The surface this binder covers on its target, a nitroreductase, combines exposed nonpolar side chains, polar loops and several arginines. The binder is a 64-residue minibinder with two helices, the first of which makes most of the starting contacts.

Target sequence: MTSVDDYLPSPSDWVRHQVEQIAETGTTASVDILGRPVVLVTMRGARTGAVRKVPLMRVERDGVYAAVASQGGRPDHPQWYHNLRAHPEVELQDGTDRFRAHARELGPEERAEWWPVCVAAFPPYAQYQEKTDRVIPVFLLERV

Starting binder sequence: NDQEEADSYGLQYFGYAFGAVEEDLEEVRRRPGSPGAAALLRRTLRFLRRLLRAFRAFLRRIAQ

Modelled complex:
Amino acid sequence: MTSVDDYLPSPSDWVRHQVEQIAETGTTASVDILGRPVVLVTMRGARTGAVRKVPLMRVERDGVYAAVASQGGRPDHPQWYHNLRAHPEVELQDGTDRFRAHARELGPEERAEWWPVCVAAFPPYAQYQEKTDRVIPVFLLERV
Amino acid sequence: NDQEEADSYGLQYFGYAFGAVEEDLEEVRRRPGSPGAAALLRRTLRFLRRLLRAFRAFLRRIAQ
Repeated sequence: MTSVDDYLPSPSDWVRHQVEQIAETGTTASVDILGRPVVLVTMRGARTGAVRKVPLMRVERDGVYAAVASQGGRPDHPQWYHNLRAHPEVELQDGTDRFRAHARELGPEERAEWWPVCVAAFPPYAQYQEKTDRVIPVFLLERV
Repeated sequence: NDQEEADSYGLQYFGYAFGAVEEDLEEVRRRPGSPGAAALLRRTLRFLRRLLRAFRAFLRRIAQ
């Protein structure tokens, strides 16, 4: 077990330590990215079916969450995009609230409605979209 | 494989982290000279230094 305050390792280690801290405290409020809140999505890997725990930027409106596959504006989708396409049943944790959800990739019209919500939650998404030819996918995570 | 997938999650995290730094720096530029801007700048630069160290270590790892 590694102290979060002394930790500045590789990005994989950051993800692992965030997941461990959420588990230890029981709440996603125990972690952040420079003050921005995250949620924890537990999903199955697309190829192996193995359990993956992925912290994502928190985007929420009226009890519905959005997962934005920005990969920082890179041209390829993040691996979890493929996970959600293959295995849309996930668990979502926001704060102490843990529940099952279904991931649904938005088509162009619904994405246009939600994109401003995503940008309001994390303004850098607008810059990422401007810097890539890829239309950054958005999933809704809806409680089941 | 598990390592390639973990590297993908790392790349996403760097996207969030650099994006947050850029957003905070832009906020500082919008409010020059305010006490809140100075505190935000110091916090952001401290985080950025840690972020750059982690990013360089990550790049070395995936280059091997």

Every structure here is computed, and each verdict on binding comes from those models, with nothing measured. Each variant is built on and compared with the parent sequence, meaning the best design so far. Mutations are always in the binder.

Does the variant combining Phe14→Met, Glu23→Lys and Arg43→Met outperform the parent sequence at binding?

Prediction: No, it underperforms badly, with no reliable bound structure. In the parent's first helix, Phe14 rests on target Pro11 and Glu23 forms a salt bridge with target Arg36; Arg43, in the second helix, touches target Leu34. Lysine would bring a positive charge up against Arg36, a plausible cause, though the mutations cannot be separated.

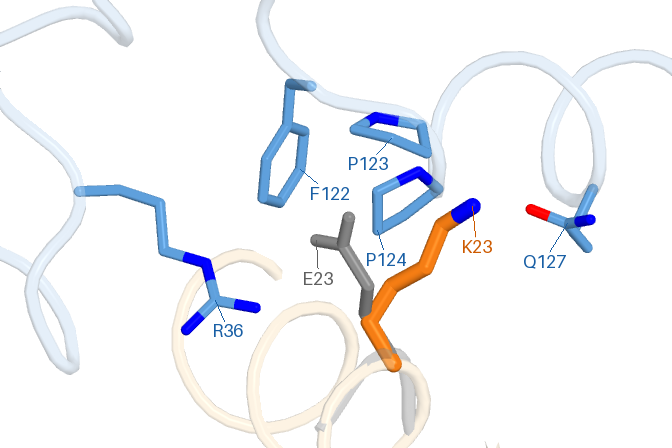
Glu23→Lys overlaid on the parent's pose near target Arg36, Pro123 and Pro124, with the old side chain gray, the new one orange and target residues blue. The close-ups each come from a single predicted structure, whose polar contacts are dashed; the description keeps to bonds found in a majority of the models.

Is there any binding benefit from Glu23→Pro, Leu51→Ala and Arg53→Val together?

Prediction: None. The combination is a major liability, and the model cannot place the binder with confidence. Proline cannot keep the salt bridge to target Arg36 and may distort the first helix, while alanine shortens a second-helix side chain lying against target Trp14. Binder Arg53 has no consistent contact to lose. The blame could fall on any of them.

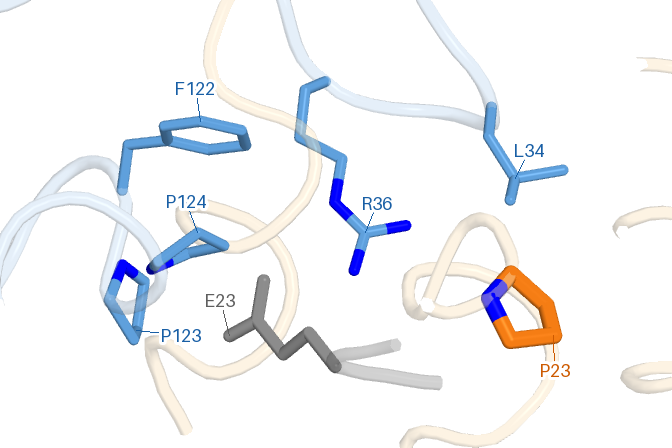
Glu23→Pro overlaid on the parent's pose near target Arg36, Pro123 and Pro124.

Is Gln12→Lys expected to strengthen or weaken binding?

Prediction: It weakens binding greatly, leaving the docking uncertain. Gln12, in the first helix, lies against target Trp80 and hydrogen-bonds to it. Lysine is longer and positively charged, and its tip cannot accept a hydrogen bond, so it probably fits this polar niche poorly.

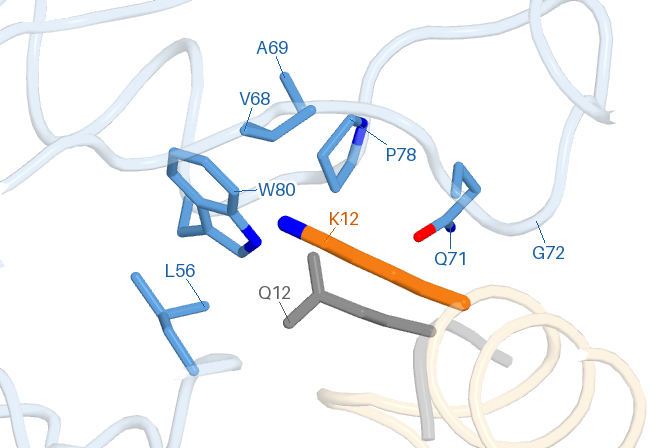
Gln12→Lys overlaid on the parent's pose near target Val68, Gln71 and Trp80.

How would you characterise the binding outcome of Gly10→Ala?

Prediction: Improved binding. Glycine only grazes target Pro11, and alanine only grazes target Ser12, so contacts do not explain the gain. Alanine favors helical structure much more than glycine does and may steady the first helix. The mutation joins the parent sequence.

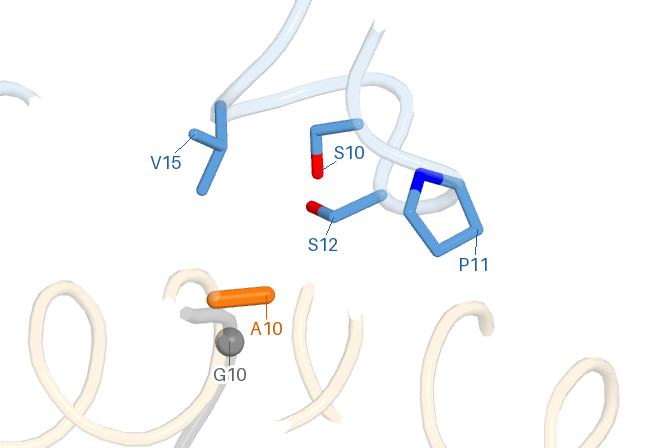
Gly10→Ala beside target Ser10, Pro11 and Ser12.

Does Ala20→Ile improve complementarity at the interface?

Prediction: No, binding worsens sharply. Ala20, in the first helix, sits against target Leu34 and Arg36. Isoleucine keeps these contacts and reaches target Phe122, but the binder shifts. Its Tyr9 and Tyr13 find new partners, while Glu5 and Ser8 lose hydrogen bonds to target Asn83 and Gln71, respectively. The branched side chain seems too bulky for the original fit.

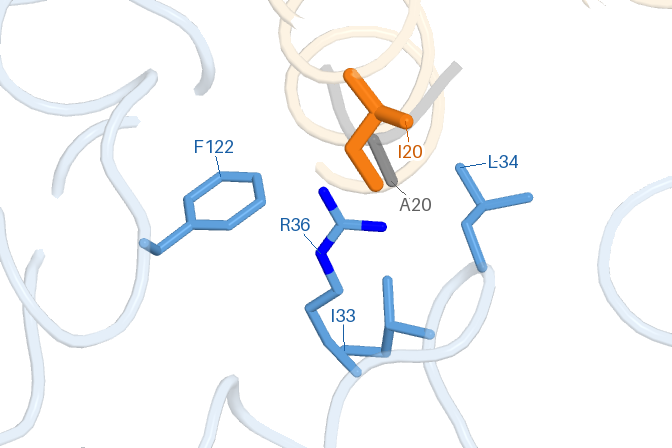
Ala20→Ile among target Leu34, Arg36 and Phe122.

Does Arg61→Tyr represent an improvement in binding?

Prediction: No, a large regression, with no dependable binding mode. Arg61 lies near the end of the second helix and makes no lasting target contact in this parent, so the contacts offer no explanation. Losing a positive charge in the vicinity of target Asp13 is one possibility.

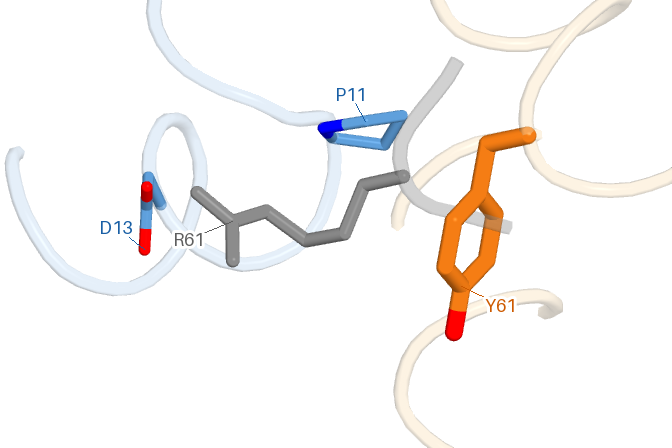
Arg61→Tyr near target Pro11 and Asp13.

Does the Ala20→Ser variant outperform the parent sequence?

Prediction: No, it falls far short, and its position on the target is unresolved. Serine puts a hydroxyl where alanine's methyl meets target Leu34 and Arg36, and it is less suited to a helix. Taken with the isoleucine result, this suggests that position 20 needs to be both small and nonpolar.

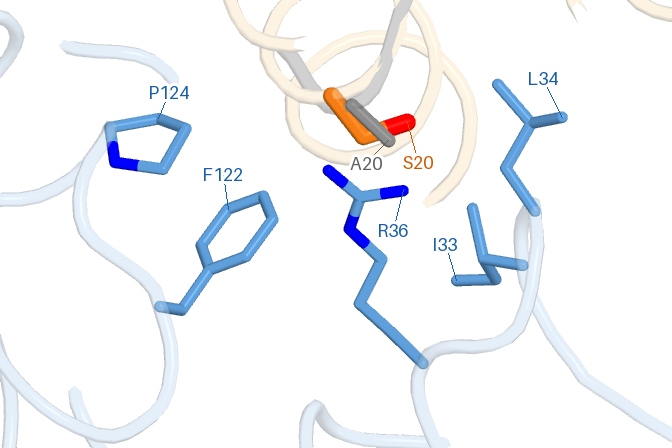
Ala20→Ser overlaid on the parent's pose near target Leu34, Arg36 and Phe122.

Does Phe14→Leu bring any binding benefit?

Prediction: No benefit, no harm. In this parent, Phe14 has no persistent hold on the target, whereas leucine settles against target Pro11. That contact apparently adds little, and either hydrophobic residue serves. Phenylalanine stays.

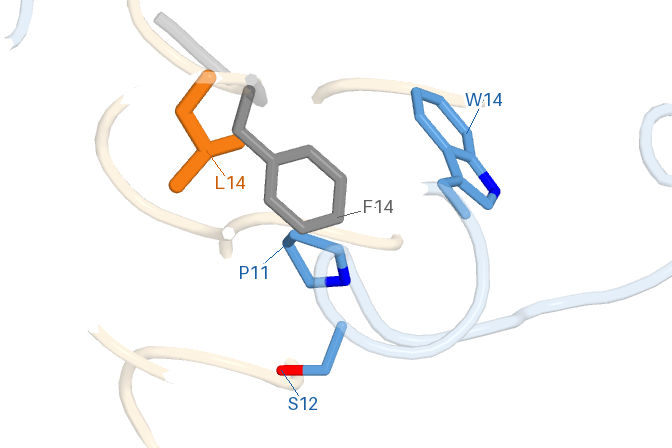
Phe14→Leu beside target Pro11, Ser12 and Trp14.

Should Tyr16→Asp strengthen or weaken binding?

Prediction: It strengthens binding. Tyr16, midway along the first helix, touches target Ile33, Leu56, Met57, Phe122 and Tyr125 and hydrogen-bonds to the Met57 backbone. Aspartate retains only the packing on Met57 and Phe122, but adds a hydrogen bond to target Ser70.

Its neighbors also change: binder Gln12 now bonds to the backbone of target Val68 and Ser70, and binder Tyr13 reaches target Val38, although binder Ser8 loses its backbone bond to target Gln71. Removing the large ring may let the helix seat more closely. Asp16 is carried forward.

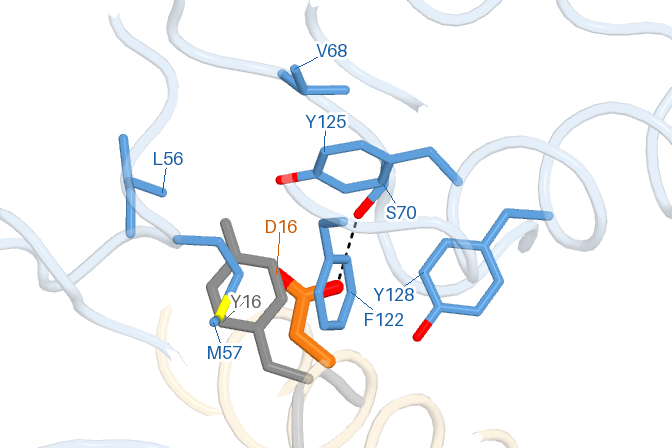
Tyr16→Asp among target Met57, Ser70, Phe122 and Tyr128.

What is the binding outcome of Gln12→Asp?

Prediction: Essentially unchanged binding. Gln12 now hydrogen-bonds to target Val68, Ser70, Gln71 and Trp80. The shorter aspartate gives up Val68 and Ser70, keeps its bonds to Gln71 and Trp80, and touches target Pro78. Binder Asp2 also gains a bond to target Thr48. A compact hydrogen-bond acceptor seems sufficient here, but the parent keeps glutamine.

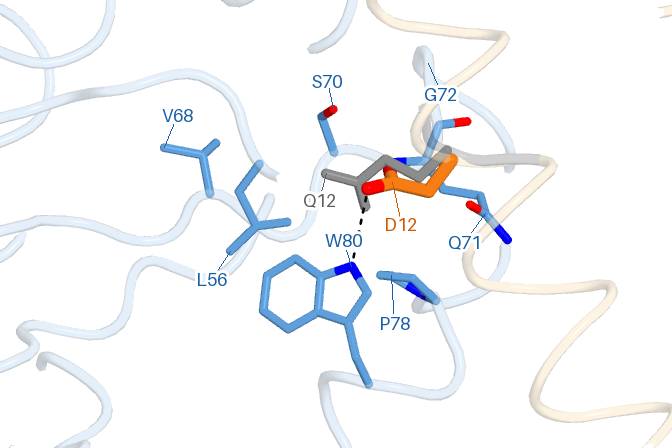
Gln12→Asp near target Ser70, Gln71, Pro78 and Trp80.

Do Asn1→Ser, Tyr9→Thr and Glu23→His together improve complementarity with the target?

Prediction: Yes, binding improves. Position 1, at the binder's tip, merely brushes target Arg47 before and after. Thr9 keeps tyrosine's contact with target Val54 but drops those with Ser10 and Arg52. His23 replaces the salt bridge to target Arg36 with a hydrogen bond and still lies against Pro123 and Pro124, so a negative charge is evidently not essential there.

Elsewhere, binder Asp2 bonds to target Thr48 and binder Ser8 regains its backbone bond to target Gln71. No single mutation can be credited, and all three enter the parent sequence.

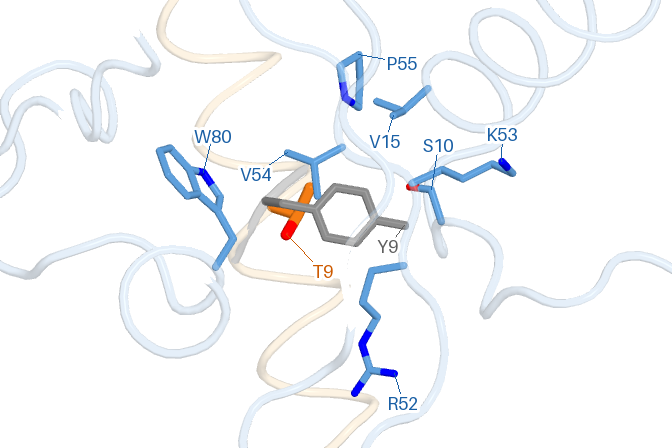
Tyr9→Thr near target Ser10, Arg52 and Val54.

Is the Gln12→Tyr variant an improvement in binding?

Prediction: No, a regression. The ring adds packing against target Leu56, Ala69 and Pro78, but of glutamine's hydrogen bonds only the one to the Val68 backbone survives. Binder Ser8 also loses its bonds to target Gln71, and binder Asp16 its bond to target Tyr128. Extra bulk appears to be a poor trade for this polar network.

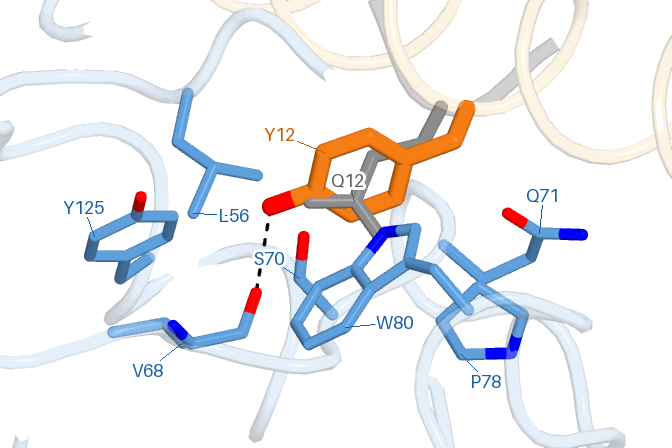
Gln12→Tyr near target Leu56, Val68, Gln71 and Trp80.

With Ser1, Thr9 and His23 in place, does Gln12→Asp outperform the parent sequence?

Prediction: No, they perform alike. Aspartate again bonds to target Gln71 and Trp80 while letting go of Val68 and Ser70. Binder Asp16 loses its bond to target Tyr128, and binder Phe47 picks up target Trp14. Tolerance for a short polar residue thus holds in both backgrounds, and Gln12 remains.

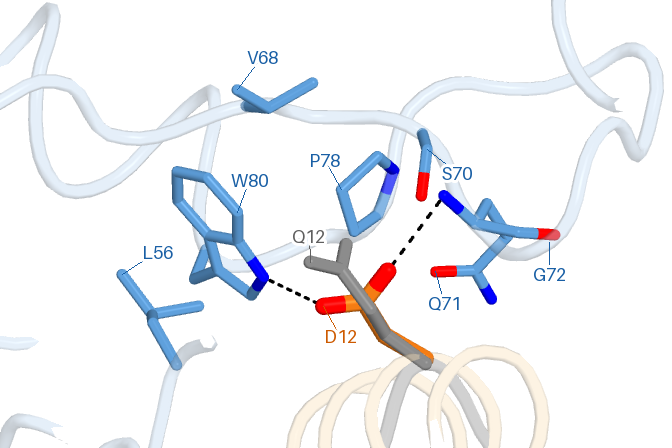
Gln12→Asp beside target Val68, Ser70, Gln71 and Trp80.

Is any binding benefit gained from Glu5→Asp?

Prediction: Neither benefit nor harm. Near the start of the first helix, both acids form a salt bridge with target Arg52, hydrogen-bond to Asn83 and touch Gln79. The carboxylate reaches its partners at either length, which probably explains the tie. Glu5 is retained.

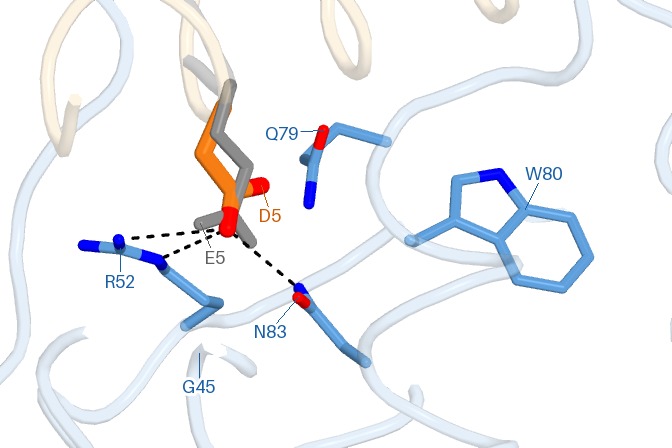
Glu5→Asp near target Arg52, Gln79 and Asn83.

Is Val21→Ile likely to strengthen or weaken binding?

Prediction: Neither; binding stays about the same. Both branched hydrophobic residues lean from the first helix onto target Leu34, and isoleucine's extra carbon finds no new partner. The parent keeps valine.

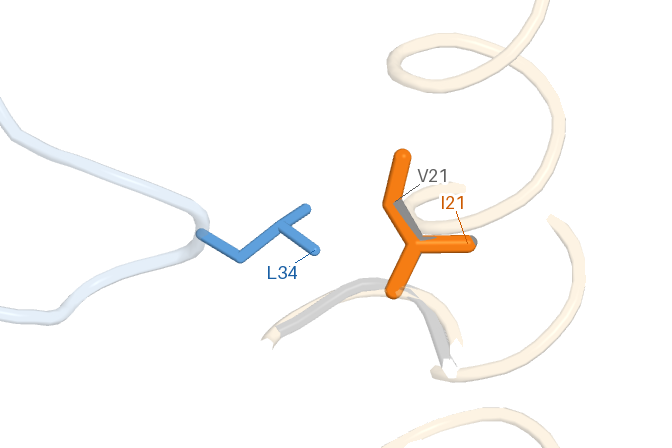
Val21→Ile beside target Leu34.

How does binding fare with Tyr13→Met?

Prediction: Impaired binding. Tyr13, in the first helix, nestles among target Trp14, Val15, Gln18, Ile33, Val38 and Pro55 and hydrogen-bonds to Gln18. Methionine loses Gln18 and Val38, and binder Asp16 loses its bond to target Tyr128. The site seems to reward a broad ring with a polar tip, so tyrosine stays.

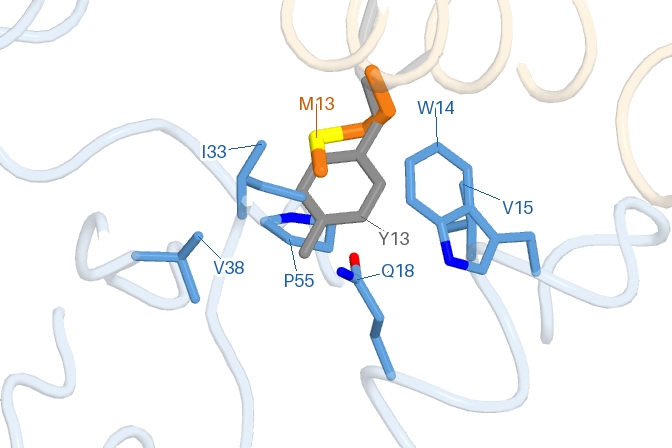
Tyr13→Met among target Trp14, Gln18, Ile33 and Val38.

The best design overall carries Asn1→Ser, Tyr9→Thr, Gly10→Ala, Tyr16→Asp and Glu23→His. It is predicted to bind far better than the starting binder, with a confidently modelled interface.

Final binder sequence: SDQEEADSTALQYFGDAFGAVEHDLEEVRRRPGSPGAAALLRRTLRFLRRLLRAFRAFLRRIAQ

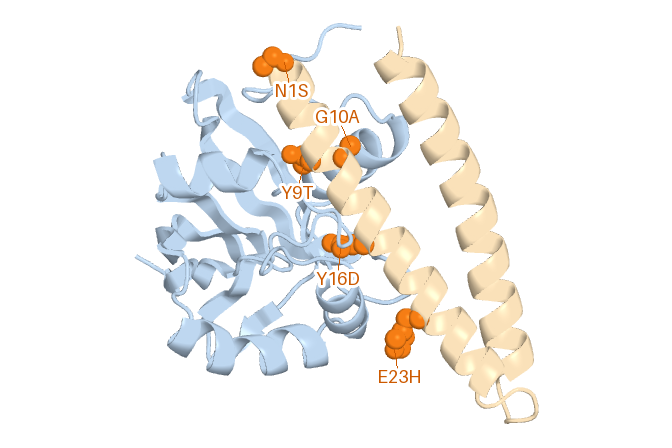
The final complex, with the target pale blue, the binder pale orange and side chains that differ from the start shown as orange spheres.

For this target, the predictions favor a first helix with a compact polar center: glutamine or aspartate at binder position 12, facing target Gln71 and Trp80, and aspartate at 16, facing Ser70 and Tyr128. They favor tyrosine at 13 for the largely hydrophobic pocket by target Trp14 and Ile33, and alanine at 10 and 20. Either acid at 5 pairs with target Arg52, while positions 14 and 21 accept similar hydrophobic residues.

In the final model, binder His23 and Asp24 engage target Arg36. The second helix covers target Leu34, Trp14 and Pro11 with Phe47, Leu51 and Phe58, and its Arg61 forms a salt bridge with target Asp13.

The models argue against lysine or tyrosine at binder position 12, methionine at 13, added bulk or polarity at 20, and tyrosine at 61. Lysine and proline at 23 are suspect, though seen only in combinations. Above all, they favor side chains that preserve the first helix's seating and hydrogen bonds over those that simply touch more of the target.